# A nanobody against a Mesorhizobium NTF2 family protein

The target is a nuclear transport factor 2 (NTF2) family protein from Mesorhizobium sp., possibly a single domain of it. Its site combines strands, loops and helices, offering hydrophobic side chains alongside polar ones.

Target sequence: MEAQVRKLFERYEQQLAGDADMDEVASAYACAFIAASPAGVMVGKNDDQLRQVMEQGYAHYRAIGMKEMRIRAVRVSPIDEHHCVAHVAWTSSYARKDRPDVTIDFDVHYLVQKLGGEPKIFGWVSGDEQEVLRKHGVV

Starting nanobody (VHH): QVQLVESGGGLVQAGGSLRLSCAASGSILYIYQMGWYRQAPGKQRELVAAINSDGIIKYADSVKGRFTLSRDNAKNTVYLQMNSLKPEDTAVYYCNVENFFSYWGQGTQVTVSS

Predicted complex (target, then binder):
């Protein structure tokens, strides 16, 4: 399972690096999810509403200067035969007006299930990336 | 394309009141939190008040008892009632909406004269 989970996030990274089709990004997700951060908890489905949110969000971040997102590390914590937590260390980079680019390191902890097909993300816990962006003057 | 539109800022005498409003110009789904931050000249942007999806409201200590945050869930609109204003409340006030991403308004100036 670990090798296939690492491959999932390598593919996800590649999709985020280009102008990937949001259908391809959505294929990394299960049919439903729960997401949490210091701002709260949210539940939803892998449907057109999720795609709309992802399209709007990445377009907005590119408009404020986001250049790329890359994975620094993936650590897999097994739960059982079919479930794990993937601890993914991300780095994003932002162009700033009349200033050097800034890089932001952040972690996201993904809940992953594999039931005989490809592994799928069914939840995640993220940090306060907006506080970090604000501290670095990106927003 | 999502834009946050603030209104209600302006110039007011100390002890006076203002009401800020913020509405999204497009559809924002999966909203965790909505609220207000402010930034005075030479200072970092700081939280003023925010309401999460469970309806829990948090306030900066400096505004408790004077400011009241409210939300119209049907319109994705958040309001900040500011009473007993002080010169130290002078700042640009920014609307913030959080989903899996974060969105900011362009800001509205609040100036409190002594």
């Amino acid at each position: 399972m670990e090798a296939q989970v690492r491959k999932l996030f390598e593919r996800y990274e590649q999709q985020l690096a280009g102008d990937a089709d949001m259908d391809e990004v959505a294929s990394a997700y299960a049919c439903a999810f729960i997401a949490a951060s210091p701002a709260g908890v949210m539940v939803g489905k892998n449907d057109d509403q999720l795609r709309q949110v992802m399209e709007q969000g990445y377009a907005h971040y590119r408009a404020i200067g986001m250049k790329e997102m890359r994975i620094r590390a993936v650590r897999v914590s097994p739960i059982d035969e079919h479930h794990c937590v993937a601890h993914v260390a991300w780095t994003s980079s932002y162009a700033r007006k009349d200033r050097p680019d800034v890089t932001i390191d952040f972690d996201v902890h993904y809940l992953v299930q594999k039931l005989g097909g490809e592994p799928k993300i069914f939840g995640w816990v993220s940090g306060d990336e907006q506080e970090v962006l604000r501290k670095h003057g990106v927003v | 394309q999502v834009q946050l539109v603030e209104s209600g800022g302006g110039l007011v005498q100390a002890g006076g009141s203002l009401r800020l409003s913020c509405a999204a110009s497009g559809s924002i789904l999966y909203i965790y939190q909505m609220g207000w931050y402010r930034q005075a000249p030479g200072k970092q942007r700081e939280l003023v008040a925010a309401i999460n999806s469970d309806g829990i409201i948090k306030y900066a200590d400096s505004v408790k008892g004077r400011f009241t945050l409210s939300r119209d869930n049907a319109k994705n609109t958040v309001y900040l009632q500011m009473n007993s204003l002080k010169p130290e409340d002078t700042a640009v006030y920014y609307c913030n909406v959080e989903n899996f991403f974060s969105y900011w308004g362009q800001g509205t100036q609040v100036t409190v004269s002594s």

None of these binders has been made or assayed, so every structure and outcome is a prediction. Numbering is sequential along each chain and follows no antibody scheme. Each mutant is built on the best design so far, the incumbent, and compared with it.

## CDR3 and CDR1 on the strands and helix

What does Phe100Trp do to a CDR3 ring resting on the target's Phe33, Ala35, Met42, Val53 and Trp124? It is expected to reduce affinity. Tryptophan keeps Phe33, Val53 and Trp124 but loses Ala35 and Met42, and the binder's Tyr30 leaves Phe33. The larger ring probably fits this hydrophobic patch less well.

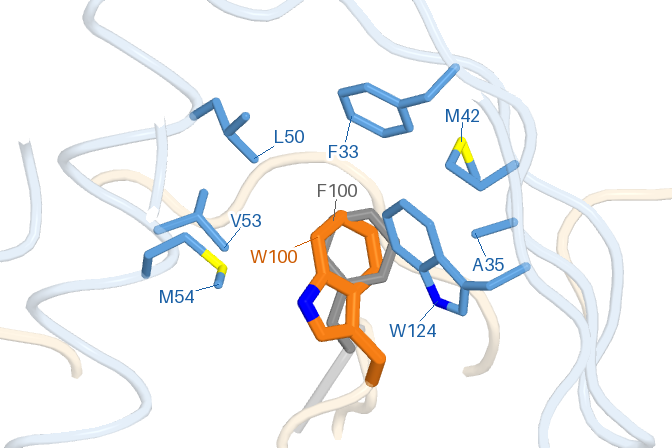
Phe100Trp near the target's Phe33, Met42 and Trp124, with the old side chain gray, the new one orange and target residues blue. Throughout, dashed lines are the polar contacts of just the one model drawn; the text counts only contacts that most of the models share.

How does CDR1 take Tyr30Ile + Tyr32Thr? Tyr30 lies against the target's Phe33, Met42, Gly44 and Val53, while Tyr32 covers Ala35 and Ala39 through Met42. A large reduction in affinity is expected, and no reliable complex emerges. Short, branched side chains may cover too little surface, though either mutation could be responsible.

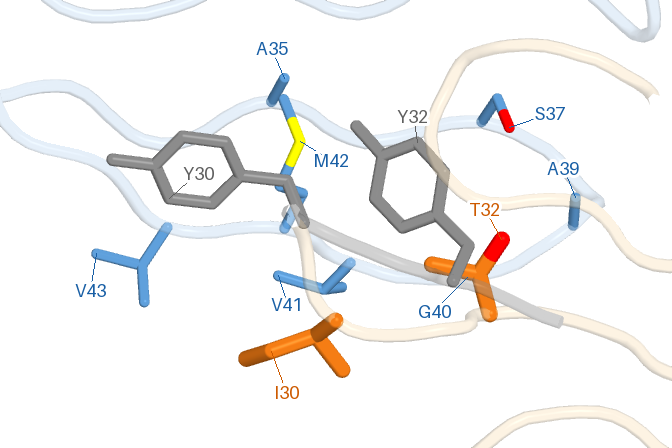
Tyr30Ile + Tyr32Thr beside the target's Ala35 and Ala39 through Val43.

What about Tyr30Phe + Tyr32Leu at those same contacts? This pair is expected to reduce affinity. Phe30 touches the target's Met42, Gln49 and Val53 but not Phe33 or Gly44, and Leu32 gives up Ala35. Thinner packing is a plausible cause, so greasiness alone seems insufficient.

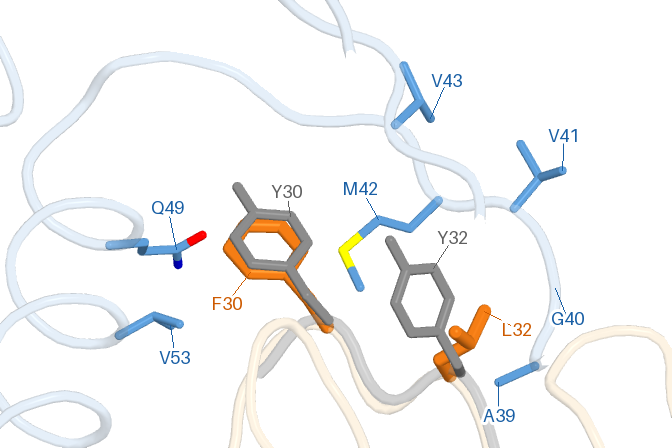
Tyr30Phe + Tyr32Leu near the target's Val41, Met42, Gln49 and Val53.

Where does Leu29Ser + Tyr30Gly + Ser102Tyr lead? Leu29 joins Tyr30 on the target's Val53 and also meets Gln49. Ser102 hydrogen-bonds to the target's Gln130 and, through its backbone, to His60 and Tyr61. Affinity is expected to fall sharply, with no trustworthy placement of the binder. Glycine may leave CDR1 too flexible, but the three effects cannot be separated.

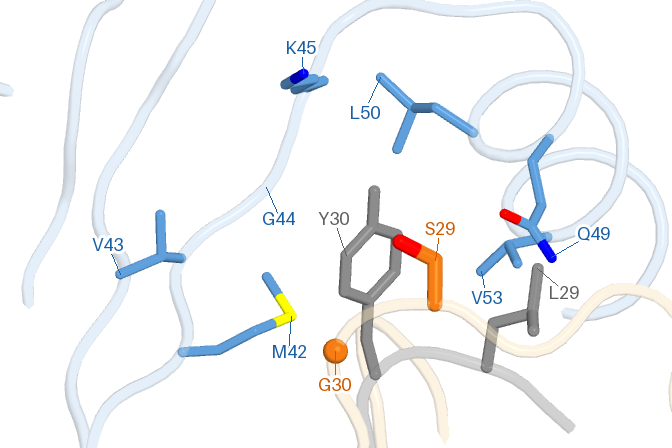
Tyr30Gly and Leu29Ser beside the target's Met42, Gly44, Gln49 and Val53.

## CDR3 near the target's Gln130, and the neighboring loops

What happens with Ser102Trp alone, replacing the serine that bonds to the target's His60, Tyr61 and Gln130? It is expected to enhance affinity, and this mutant becomes the incumbent. The backbone bonds survive, and tryptophan lies against Gln130 without hydrogen-bonding to it. The binder's Arg45 also reaches Val139. A broad ring apparently offers more here than a small hydroxyl group.

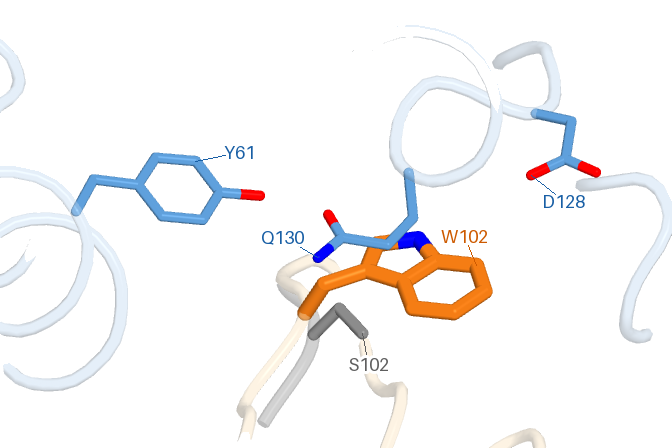
Ser102Trp with the target's Tyr61, Asp128 and Gln130.

How does Leu29Gly + Gln33Tyr fare, given that Leu29 touches the target's Gln49 and Val53, and Gln33 its Ala39? Affinity is expected to stay about level, so the incumbent stands. Gly29 only grazes Gln49, while Tyr33 keeps Ala39. The binder's Tyr32 and Tyr37 gain hydrogen bonds to the Val43 backbone and Gln130 respectively, but Tyr30 leaves Phe33, Met42 and Gly44. Gains and losses may cancel.

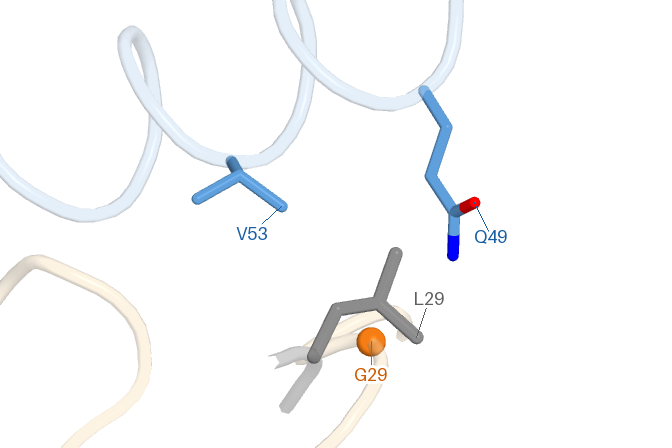
Leu29Gly with the target's Gln49 and Val53.

What comes of Glu98Tyr, at a CDR3 residue that only brushes the target's Ser37 and Ala39? Here affinity is expected to decline. The tyrosine settles on Ala39 and the binder's Tyr30 gains Leu50, but Tyr30 loses Phe33 and Tyr32 loses Gly40 and Val41. The added bulk seems to displace CDR1.

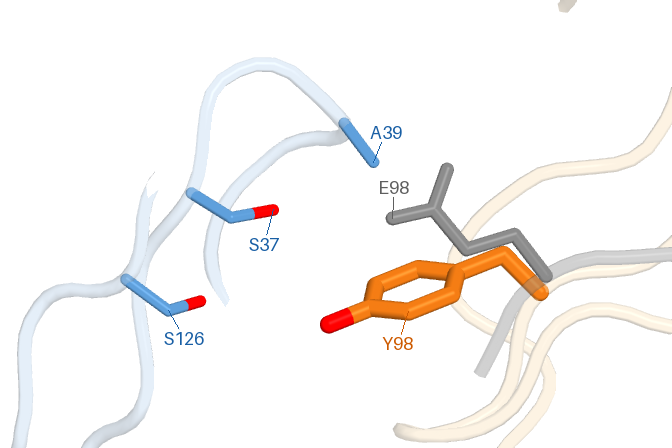
Glu98Tyr near the target's Ser37, Ala39 and Ser126.

And Ser53Arg + Glu98Thr + Phe101Trp? CDR2's Ser53 skims the target's Met42 and Glu98 is similarly peripheral, whereas Phe101 nestles among Val53, Met54, Gly57, Tyr58 and Tyr61. The mutant is expected to reduce affinity greatly, and its binding mode is uncertain. Tryptophan may overfill that helical pocket, although the other mutations could contribute.

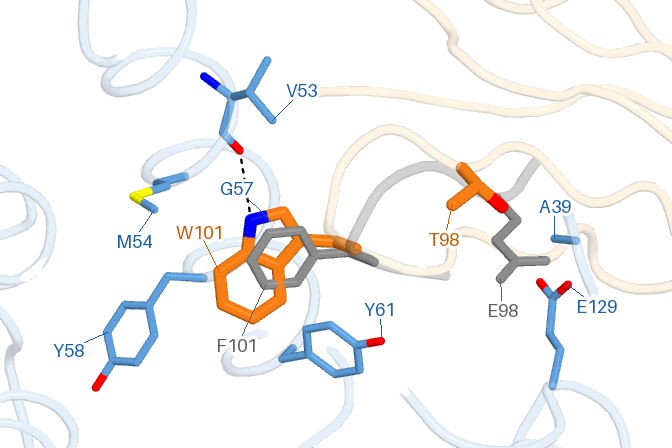
Phe101Trp and Glu98Thr with the target's Ala39, Met54, Gly57, Tyr58 and Tyr61.

What does Leu29Gly + Asp54Phe bring, removing the leucine from the target's Gln49 and Val53 and replacing a CDR2 aspartate with no lasting contact? Little change in affinity is expected, and neither mutation is kept. Both new residues touch the target only lightly. The binder's Ser27 and Tyr30 gain hydrogen bonds to Gln56 and Gln49 respectively, perhaps offsetting Tyr103's lost bond to Gly57 and Arg45's lost contact with Val139.

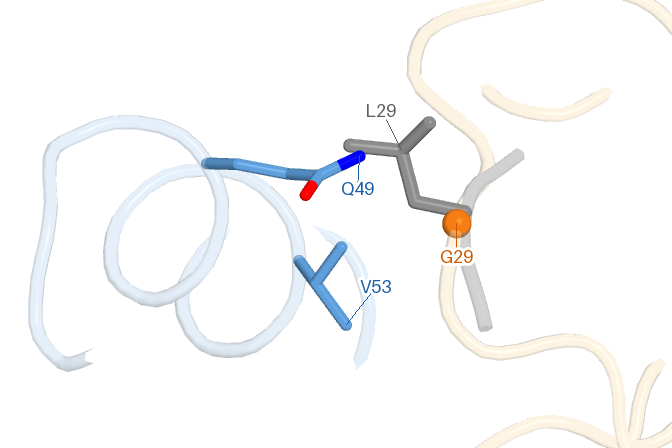
Leu29Gly beside the target's Gln49 and Val53.

What follows from Phe101Ser + Trp102Thr, where Phe101 fills the helical pocket and Trp102 leans on the target's Gln130? The expected loss of affinity is severe, and no dependable structure results. Since the starting design manages with serine at 102, emptying the pocket at 101 is the likelier cause, though it is not tested alone.

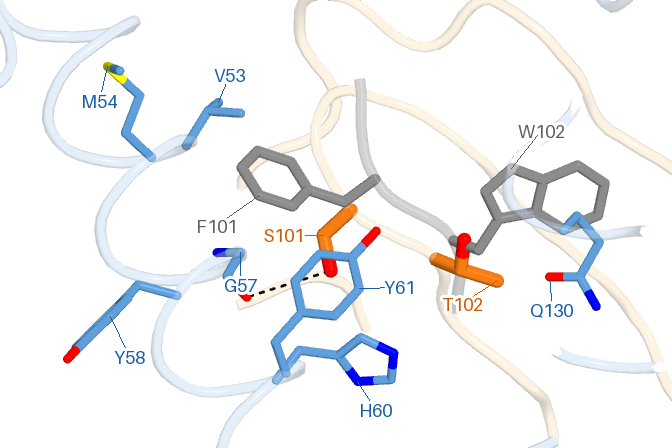
Phe101Ser + Trp102Thr among the target's Val53, Met54, Tyr58, Tyr61 and Gln130.

## CDR1 between the helix and the strand

How does Leu29Ser + Glu98His compare, changing the leucine on the target's Gln49 and Val53 and the glutamate near Ser37 and Ala39? Affinity is expected to be essentially unchanged, and the incumbent remains. The binder's Ser29 and Tyr30 hydrogen-bond to Gln49, His98 stays peripheral, and Phe100 loses Met42. Position 29 appears not to need a hydrophobic side chain.

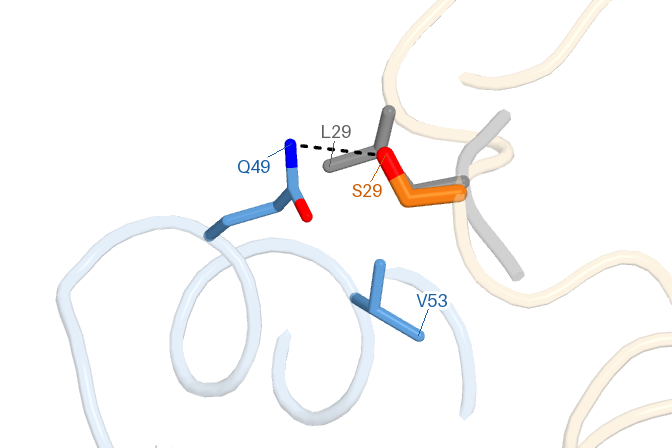
Leu29Ser with the target's Gln49 and Val53.

What of Leu29Gly + Tyr32Phe? Leu29 still touches the target's Gln49 and Val53, while Tyr32 hydrogen-bonds to the Ala35 backbone and covers Ala39 through Met42. The pair is expected to enhance affinity, and both mutations join the incumbent. Phe32 rests on Ala35 and Gly40 through Met42, and Gly29 makes only glancing contact. The binder's Gln1 and Ser27 engage Gln56, though Arg45 leaves Arg134 and Val139. Phenylalanine may suit this nonpolar stretch better, or glycine may let the loop resettle.

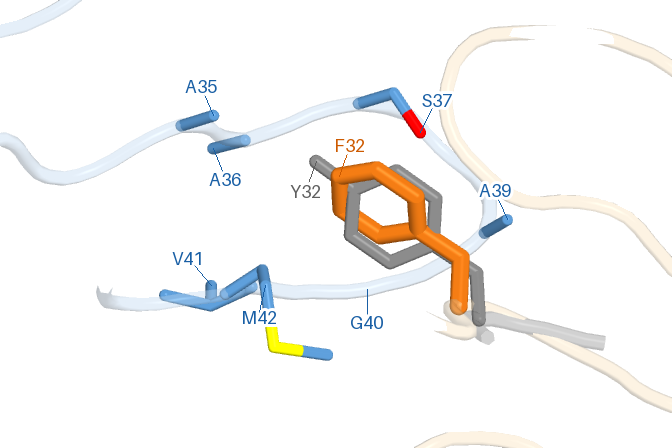
Tyr32Phe beside the target's Ala35 and Ala39 through Met42.

What is the effect of Ile28Val + Tyr30Gln + Gln33Tyr? Ile28 has no persistent contact, and Gln33 now just grazes the target's Ala39. Tyr30 spans the target's Phe33, Met42, Gly44, Gln49, Leu50 and Val53, and hydrogen-bonds to the Lys45 backbone. Together the mutations are expected to enhance affinity, and all three are carried forward.

Val28 and Gln30 touch the target only faintly, while Tyr33 sits on Ala39. The binder's Phe32 trades Ala35 for Val43, Ser27 forms a backbone hydrogen bond to Gln56, and Arg45 regains Arg134. The contacts do not readily explain a gain after shedding so much packing, but Tyr30 is evidently replaceable in this setting.

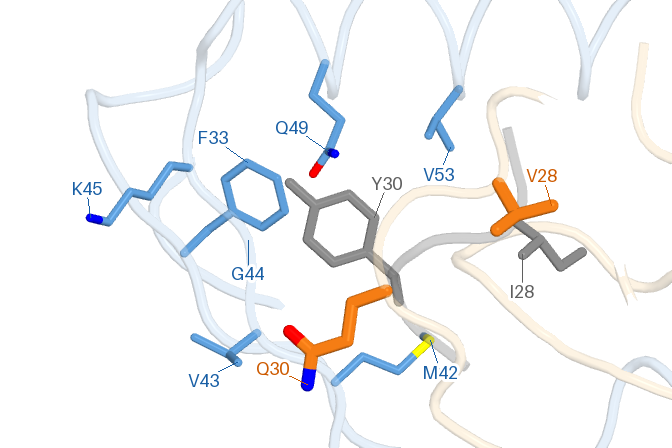
Tyr30Gln and Ile28Val near the target's Met42, Val43, Gln49 and Val53.

## CDR3 along the helix

How does the binder respond to Tyr33Met + Tyr103Asn? Tyr33 rests on the target's Ala39, while Tyr103 lies against His60 and hydrogen-bonds to the Gly57 backbone. The pair is expected to reduce affinity markedly, leaving no credible docking. Asparagine is probably too short to do both of Tyr103's jobs, though Met33 may share the blame.

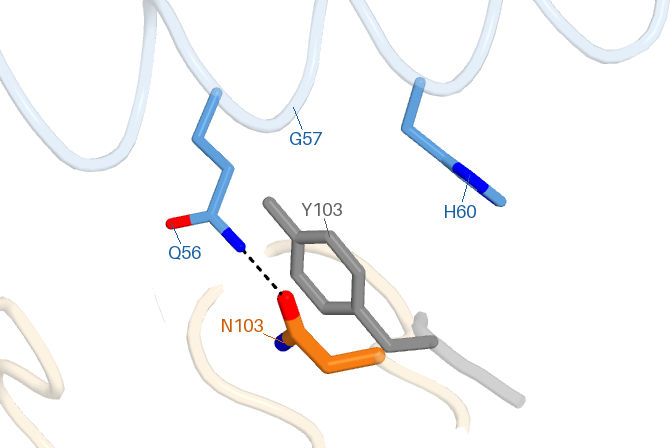
Tyr103Asn with the target's Gln56, Gly57 and His60.

What does Gly29Asp + Phe100Tyr + Phe101Leu produce? Gly29 hovers by the target's Gln49 and Val53, Phe100 now contacts Phe33, Met42, Gly44, Leu50 and Trp124, and Phe101 occupies the helical pocket. A steep drop in affinity is expected, with no reliable model of the complex. Burying a hydroxyl at 100, underfilling the pocket at 101 or adding charge at 29 could each be costly.

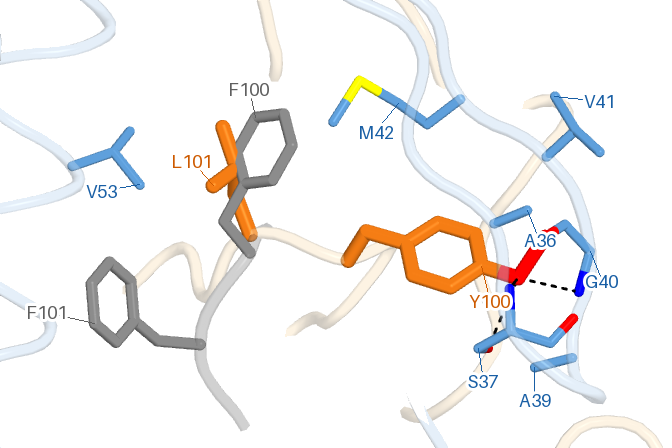
Phe100Tyr and Phe101Leu with the target's Ala39, Val41, Met42 and Val53.

What about Asn96Gly + Tyr103Leu, where Asn96 brushes the target's Gln130 and Tyr103 holds Gly57 and His60? This mutant is expected to reduce affinity substantially, and its position on the target is unresolved. Leucine lacks both the ring and the hydroxyl, while glycine may loosen the base of CDR3.

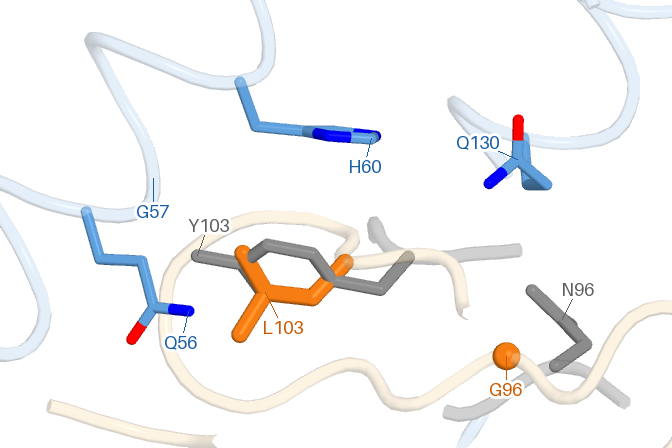
Tyr103Leu + Asn96Gly near the target's Gly57, His60 and Gln130.

## What this target wants from a binder

The best design carries Ile28Val + Leu29Gly + Tyr30Gln + Tyr32Phe + Gln33Tyr + Ser102Trp. Its interface is modelled with confidence, and it is expected to enhance affinity greatly over the start.

Final nanobody: QVQLVESGGGLVQAGGSLRLSCAASGSVGQIFYMGWYRQAPGKQRELVAAINSDGIIKYADSVKGRFTLSRDNAKNTVYLQMNSLKPEDTAVYYCNVENFFWYWGQGTQVTVSS

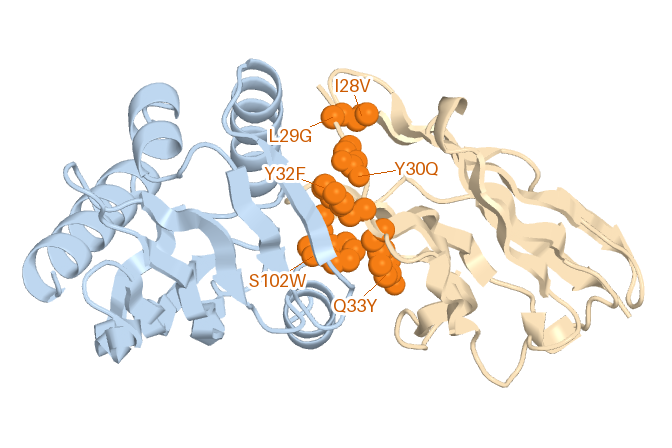
The final complex, with the target pale blue, the binder pale orange and side chains that differ from the start as orange spheres.

The predictions favor an aromatic run in CDR3. Phe100 covers the hydrophobic patch around the target's Phe33 and Trp124, and Phe101 fills the helical pocket. Trp102 lies against Ala39, Glu129 and Gln130 while its backbone bonds to His60 and Tyr61. Tyr103 supplies a ring for His60 and a hydrogen bond to Gly57. Of these, only positions 100 and 102 are tested by single mutations.

In CDR1, the predictions favor Phe32 on the target's Met42 and Val43, and Tyr33 on Ala39, in combination with Val28, Gly29 and Gln30. Position 29 tolerates small, uncharged residues. Around the rim, the binder's N-terminal and Ser27 backbone bonds to Gln56, while framework Tyr37, Arg45 and Trp104 meet Gln130, Arg134 and Val139.

The clearest changes to avoid are tryptophan at 100 and tyrosine at 98. Every mutant that replaces Phe101 or Tyr103, or removes the ring at 32, is also expected to reduce affinity, though always alongside other mutations.